Side-chain swaps in a minibinder against a DUF4825 domain-containing protein

The starting design was an 85-residue minibinder, modelled with two helices lying against the strands and loops of its target, a DUF4825 domain-containing protein. All structures were predicted, and the binding outcomes were computed from them rather than measured.

Target: MKNTFKIILFVAVIASMTSCKANKYSFLNDYPTKNVPLVDSTNFSNHVEGKLLTKSQQELLKLPSIFEEQLNGKNAKIGVSYLPKISENFQSVVYYFYPNNTELISMLVTYDKQFNIINSQVLAYDEIADGMLKTTSTLNKNSIELVEYISDSPSTIIFNILEDGNITRD

Starting design: SERIYRLVQELAERIEKRHGVTIEVELTPLPDELLLVEARVDGKEYKEFIVPFDLRDPEPSYADIRDLLREIRRNLDELIARVRQ

Predicted starting complex, target first:
């Protein structure tokens, strides 16, 4: 086989793989984008369940690696709430999911440009069993202000969103 | 702490109201940051269980409090189911 033929075939494969990656994630274009700052106060009263992610879509988004611990290995009903416009350096998706039928979580996941997970952070939590626990947040370009309620008593935590998509707490 | 005991009592009161039962819960600290929880429903069904929780911690995390309340709730639901058999 000539070296010129091998080079042409290699370039064609790379171009095809790049195109497939773009098409694989195009389903995310169907979800709303939101500018920051924004408040995430997702709860059972204000939440409207949309089209849930298929198992194939969950795999593409690497979600089993995040949710296996939280969902005890169960297949979760997971949907996309919105795509927040945080940075040009990384991709951001906010998911909703149900650990069980009485709990609802909103979670930010940051991804590199190859859709590898960088970090994840809860933005909201609601439970309708007892109503004692609730979490809300304000999502900013460089920070997350998380407010956790126990029996209506708030406690605030500040997280930093780094330029690479990592999320840290001092 | 007094905060944790008050939160557990508030949880029990909400469950009592929702199910029409009477609940008694007692918390006893154990060594190694464990907590013994004793629960009784309608003076009949009894359960004890151990939760990883340091009752002497002046600043328990939100996650530790959440996990404690969820575990107590789960066990109370089981007891209520036994009462209603």
């Amino acid at each position: 086989m000539k070296n010129t033929f091998k080079i042409i075939l290699f370039v064609a494969v790379i171009a095809s793989m790049t195109s497939c990656k773009a098409n694989k994630y195009s389903f995310l274009n169907d979800y709303p984008t939101k500018n920051v700052p924004l408040v995430d106060s997702t709860n059972f009263s204000n939440h409207v369940e949309g089209k849930l992610l298929t198992k194939s879509q969950q795999e593409l988004l690497k979600l089993p690696s995040i949710f296996e611990e939280q969902l005890n290995g169960k297949n979760a009903k997971i949907g996309v709430s919105y795509l927040p416009k945080i940075s040009e350096n990384f991709q951001s998706v906010v998911y909703y999911f149900y650990p069980n039928n009485t709990e609802l979580i909103s979670m930010l996941v940051t991804y590199d440009k190859q859709f590898n997970i960088i970090n994840s952070q809860v933005l909201a939590y609601d439970e309708i069993a007892d109503g004692m626990l609730k979490t809300t947040s304000t999502l900013n370009k460089n920070s997350i202000e998380l407010v956790e309620y126990i029996s209506d008593s708030p406690s605030t935590i500040i997280f930093n969103i780094l330029e690479d998509g990592n999320i840290t707490r001092d | 702490s007094e905060r944790i005991y008050r939160l557990v009592q508030e949880l029990a009161e909400r469950i009592e109201k929702r199910h029409g039962v009477t609940i008694e819960v007692e918390l006893t600290p154990l060594p190694d940051e464990l907590l013994l929880v004793e629960a009784r429903v309608d003076g009949k069904e009894y359960k004890e269980f151990i939760v990883p929780f340091d009752l002497r911690d002046p600043e328990p995390s939100y996650a530790d409090i959440r996990d404690l309340l969820r575990e107590i709730r789960r066990n109370l639901d089981e007891l209520i189911a036994r009462v209603r058999q």

Binder helix 1 followed the target loop around M132, which it touched through L7, E10, L11 and R14. L7 also met target I150, and E10 hydrogen-bonded to target S151. Binder R14 and R18 hydrogen-bonded to the loop's backbone, and R18 formed a salt bridge with target D130. On helix 2, Y62, I65 and R66 covered a patch made of target L133, E148 and I150, while R70 and R73 paired with target E103 and D130, respectively. This design served as the first lead.

1. In the E10->S variant, predicted recognition of the target was poorer than in the starting design. The glutamate had rested on target M132 and hydrogen-bonded to S151, and serine may be too short to do the same. No reliable pose was obtained to check this, and the swap was dropped.

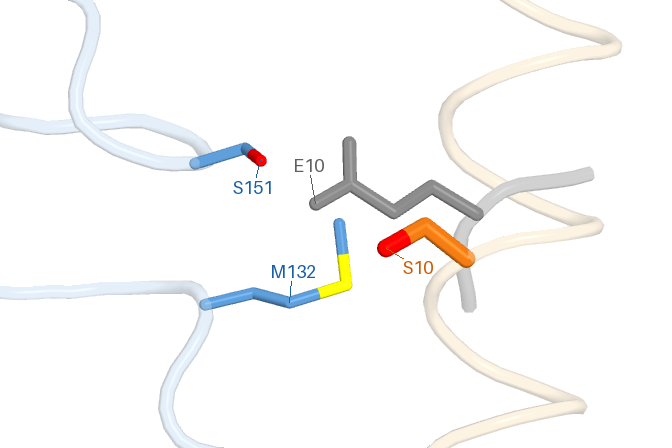
The E10->S swap beside target M132 and S151, with the old side chain in gray, the new one in orange and target residues in blue. Only one of the repeated predictions is pictured each time, with dashes for its possible hydrogen bonds; a bond that most other predictions lack is treated as absent in the text.

2. Introducing R14->E gave looser predicted binding. The arginine had lain against target M132 and donated hydrogen bonds to the backbone of D130 and G131. The variant could not be placed with confidence, but a negative charge near target D130 was a plausible cause. R14 was retained.

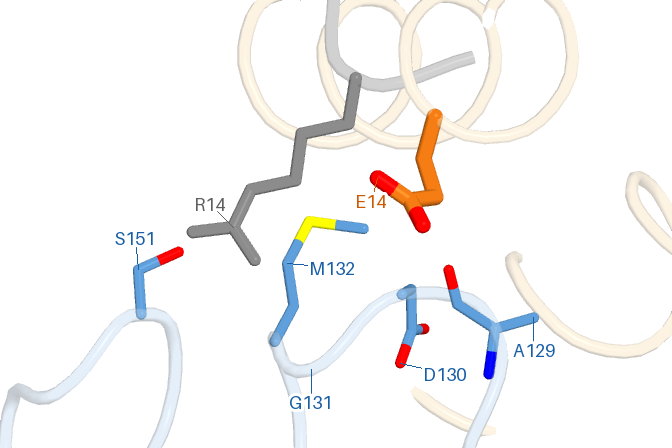
The R14->E swap with target A129, D130, G131 and M132.

3. Y62->H seemed to enhance predicted affinity greatly. On helix 2, the tyrosine had contacted target L133, E148 and I150. Histidine kept the latter two, reached target S155 and hydrogen-bonded to the backbone of E148, suggesting that a smaller polar ring suited this strand better. Binder R66 also gained a salt bridge to target E148 and binder L69 met target L133, although some packing on target A129 and D130 was lost. This variant became the current lead.

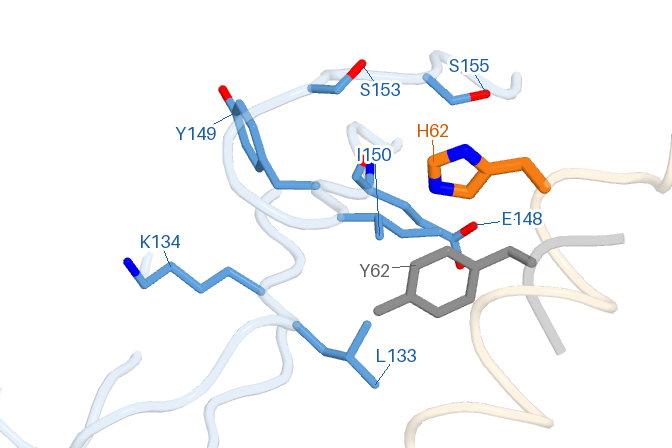
The Y62->H swap among target L133, E148, I150 and S155.

4. With L7->W on the binder, computed binding was down against the current lead. Tryptophan preserved the helix 1 leucine's contacts with target M132 and I150 and added S151, so the contacts did not explain the decline. The swap was set aside.

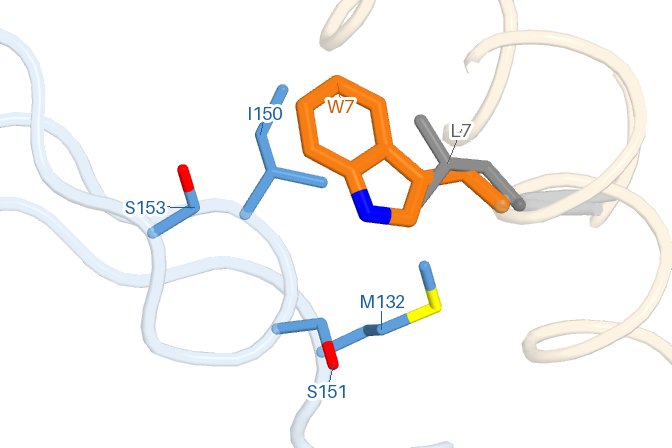
The L7->W swap near target M132, I150, S151 and S153.

5. Relative to the current lead, R70->N made the modelled interaction much weaker. In the lead, this helix 2 arginine both paired with target E103 and lay across Y125 and L133. Asparagine offered only a hydrogen bond to E103, and binder R73 lost its salt bridge to target E127. Both the charge and the reach of R70 probably mattered, and it was kept.

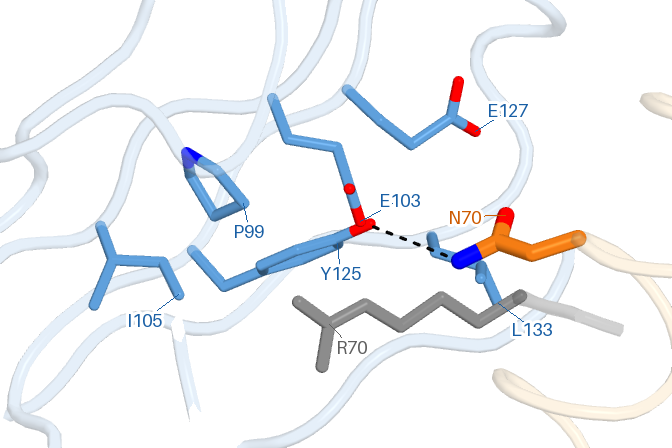
The R70->N swap with target E103, Y125, E127 and L133.

6. In terms of predicted binding, L69->F with D77->S was a step backward from the current lead. The phenylalanine touched target M132 as well as L133, while serine gave up the aspartate's marginal contact with target T102. The binder shifted, and its I65 came off target I150. The larger ring may have forced that movement, but the two helix 2 swaps were not tested separately. Neither was kept.

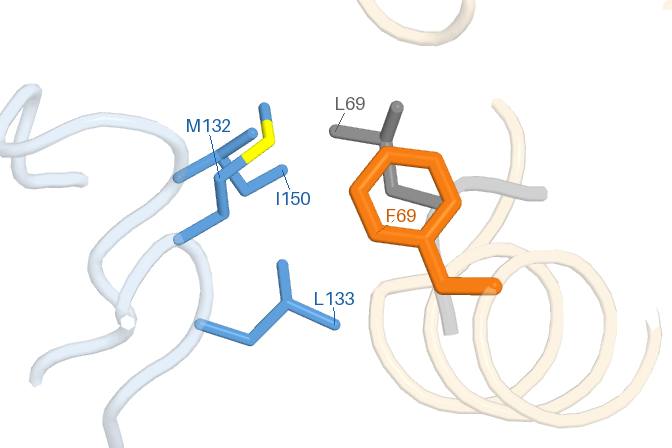
The L69->F swap beside target M132, L133 and I150.

7. In the A63->S variant, predicted recognition was about equal to that of the current lead. Neither side chain at this helix 2 position engaged the target consistently, and the loss of a hydrogen bond from binder R18 to the backbone of target A129 had no evident cost. The lead was unchanged.

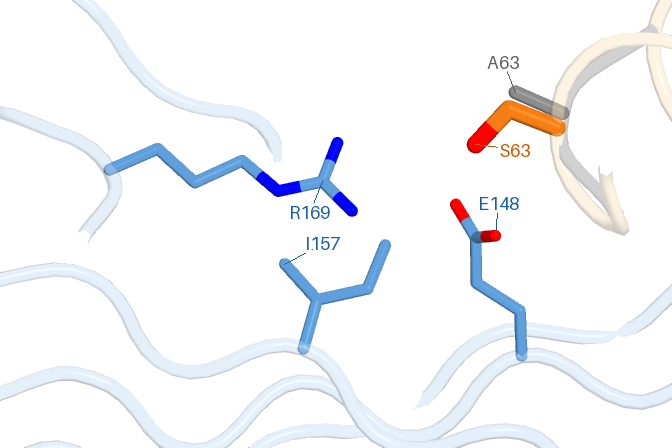
The A63->S swap with target E148, I157 and R169.

8. Introducing L69->V and R70->I together loosened predicted binding. Both new side chains still touched target L133, but isoleucine lacked the arginine's salt bridge to target E103 and its contact with Y125. Binder R74 lost its bridge to E103 too. Hydrophobic contact apparently could not replace the charge pairing, although the valine may have contributed. Both swaps were discarded.

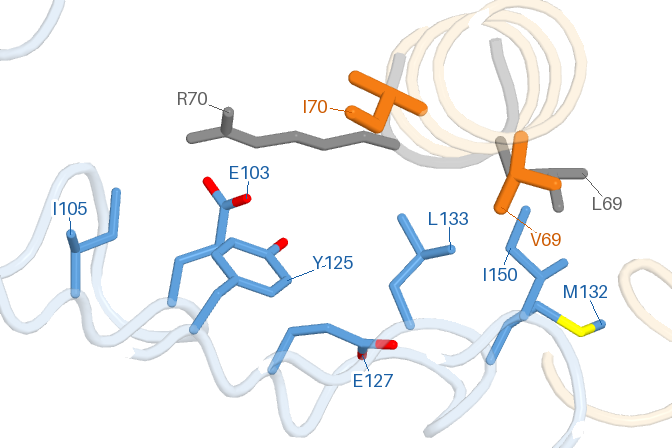
The L69->V and R70->I swaps among target E103, Y125, L133 and I150.

9. R74->V seemed to leave predicted affinity intact. This helix 2 arginine had formed a salt bridge with target E103, whereas valine only grazed target N100 and E103. Binder R70 lost its packing on target Y125 and L133 but kept its own bridge to E103, which may have made the one from R74 dispensable. The swap was not adopted.

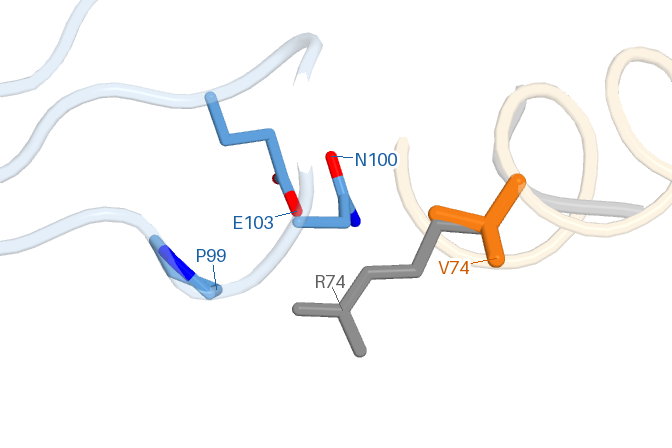
The R74->V swap near target P99, N100 and E103.

10. With L11->E and D77->Y on the binder, computed binding was sharply down against the current lead. Glutamate still touched target M132 but brought a negative charge close to target E127, and neighboring binder E10 lost its hold on target M132 and S151. The tyrosine settled against target T102. Repulsion at position 11 was the likelier cause, though it was not isolated. The lead stood.

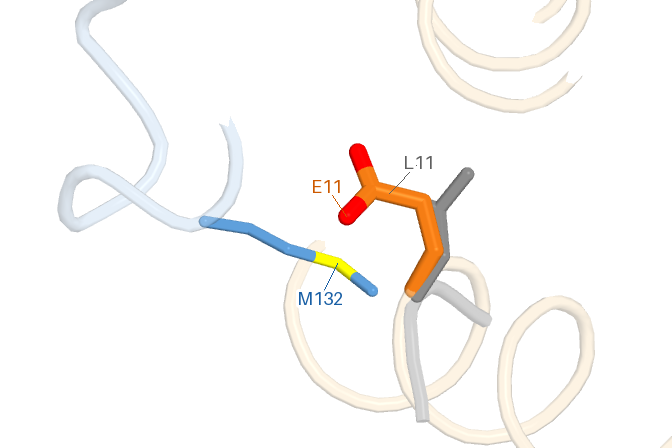
The L11->E swap beside target M132.

11. Relative to the current lead, R70->S with R74->G made the modelled interaction much weaker. Both positions lost their salt bridges to target E103: serine merely brushed target L133, and glycine made no lasting contact. The earlier single swaps pointed to R70 as the larger loss, although glycine can also destabilize a helix. Both arginines stayed.

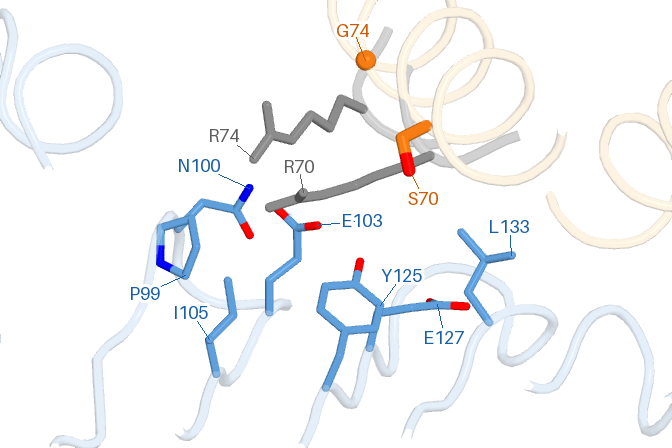
The R70->S and R74->G swaps with target N100, E103, Y125 and L133.

12. In terms of predicted binding, R66->V was a step back from the current lead. Valine touched target E148 and I150 from helix 2, but gave up the arginine's salt bridge to E148 and its contact with target L133. So small a side chain probably buried too little surface to compensate. The swap was dropped.

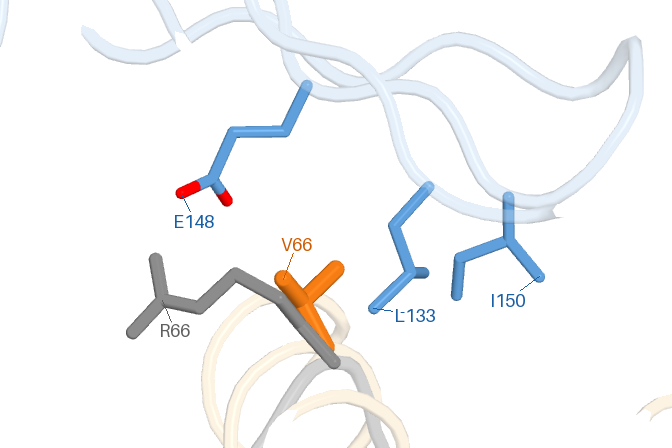
The R66->V swap among target L133, E148 and I150.

13. In the variant carrying L7->Y and R66->F, predicted recognition was improved over the current lead. Tyrosine contacted target M132 and I150, as leucine had. Phenylalanine gave up the salt bridge but spread across target Y125, L133, K134, E148, Y149 and I150, while binder H62 and R18 gained hydrogen bonds to the backbone of target S153 and I128, respectively. The broad packing at position 66 was a plausible source of the gain, but neither swap was tested alone. Both were carried into the new lead.

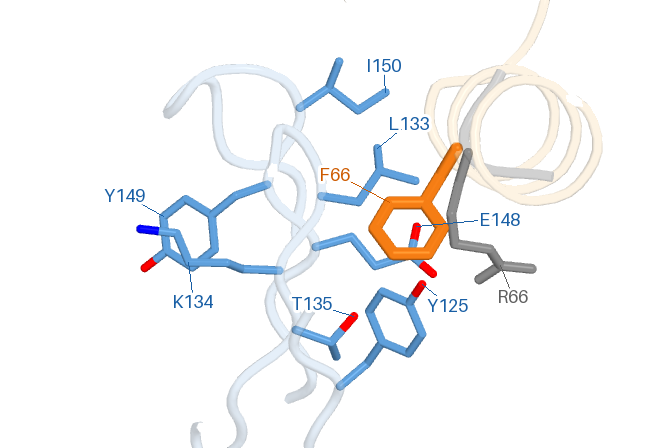
The R66->F swap among target Y125, L133, K134, E148, Y149 and I150.

14. Introducing L35->V left predicted binding steady. The position lay on binder strand 2, where neither leucine nor valine made a persistent contact with the target. The current lead kept its leucine.

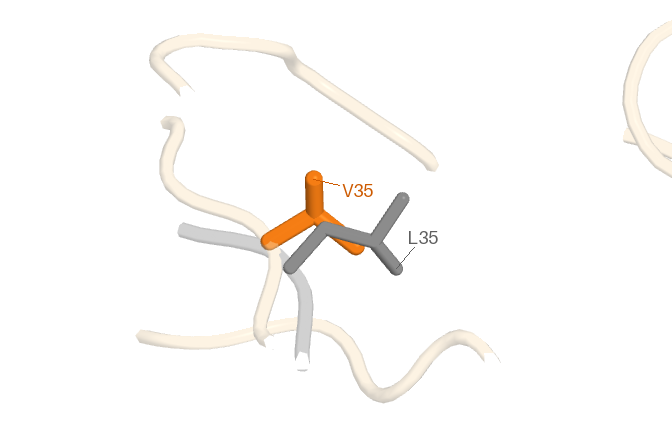
The L35->V swap, with no target residue close enough to be drawn.

15. R14->K seemed to preserve predicted affinity. Lysine stayed against target M132 but lacked the arginine's salt bridge to D130 and its hydrogen bonds to the loop backbone. Taken with the glutamate variant, this suggested that a long, positive side chain mattered more than those particular bonds. The lead retained R14.

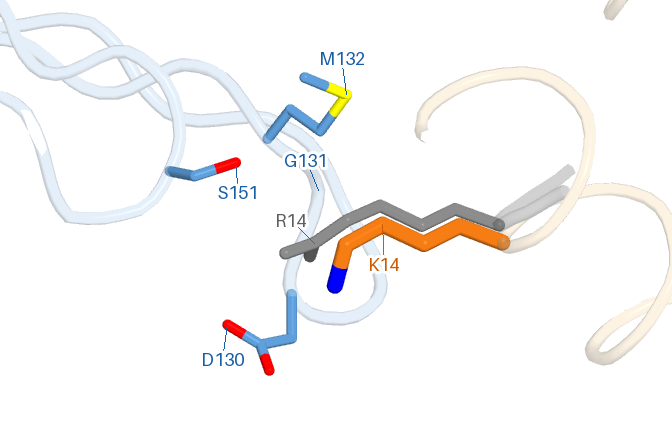
The R14->K swap with target D130, G131, M132 and S151.

The best design overall was variant 13, which carried L7->Y, Y62->H and R66->F. It was predicted to bind far better than the starting design, and its interface was modelled with confidence.

Final design: SERIYRYVQELAERIEKRHGVTIEVELTPLPDELLLVEARVDGKEYKEFIVPFDLRDPEPSHADIFDLLREIRRNLDELIARVRQ

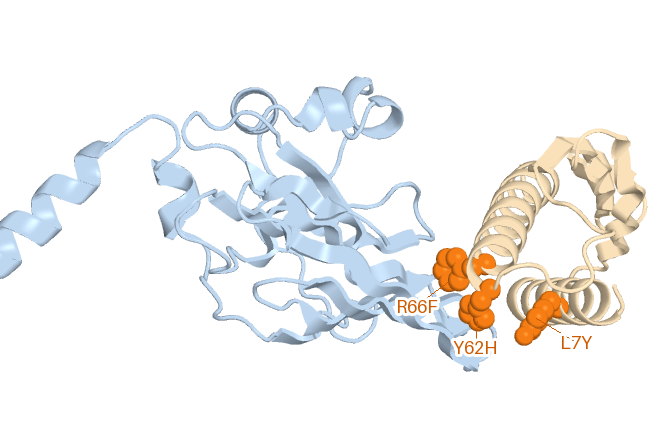
The final complex, with the target in pale blue, the binder in pale orange and the side chains that differ from the start as orange spheres.

Against this target, the predictions favored a helix 2 that combined ring packing with positive charge. That meant histidine at binder position 62, bonding to the target backbone, and phenylalanine at 66 across the target's L133, E148 and I150 patch, the latter supported only together with tyrosine at 7. Arginine at 70 paired with target E103, and every variant lacking it fared worse. On helix 1, the predictions favored glutamate at 10 near target S151, leucine at 11 on target M132, and arginine or lysine at 14 beside target D130. Binder positions 35, 63 and 74 tolerated the single swaps tried. The predictions disfavored tryptophan at 7, serine at 10, glutamate at 14 and valine at 66. On the weaker evidence of paired swaps, they also argued against an acid at 11 and against replacing the leucine at 69.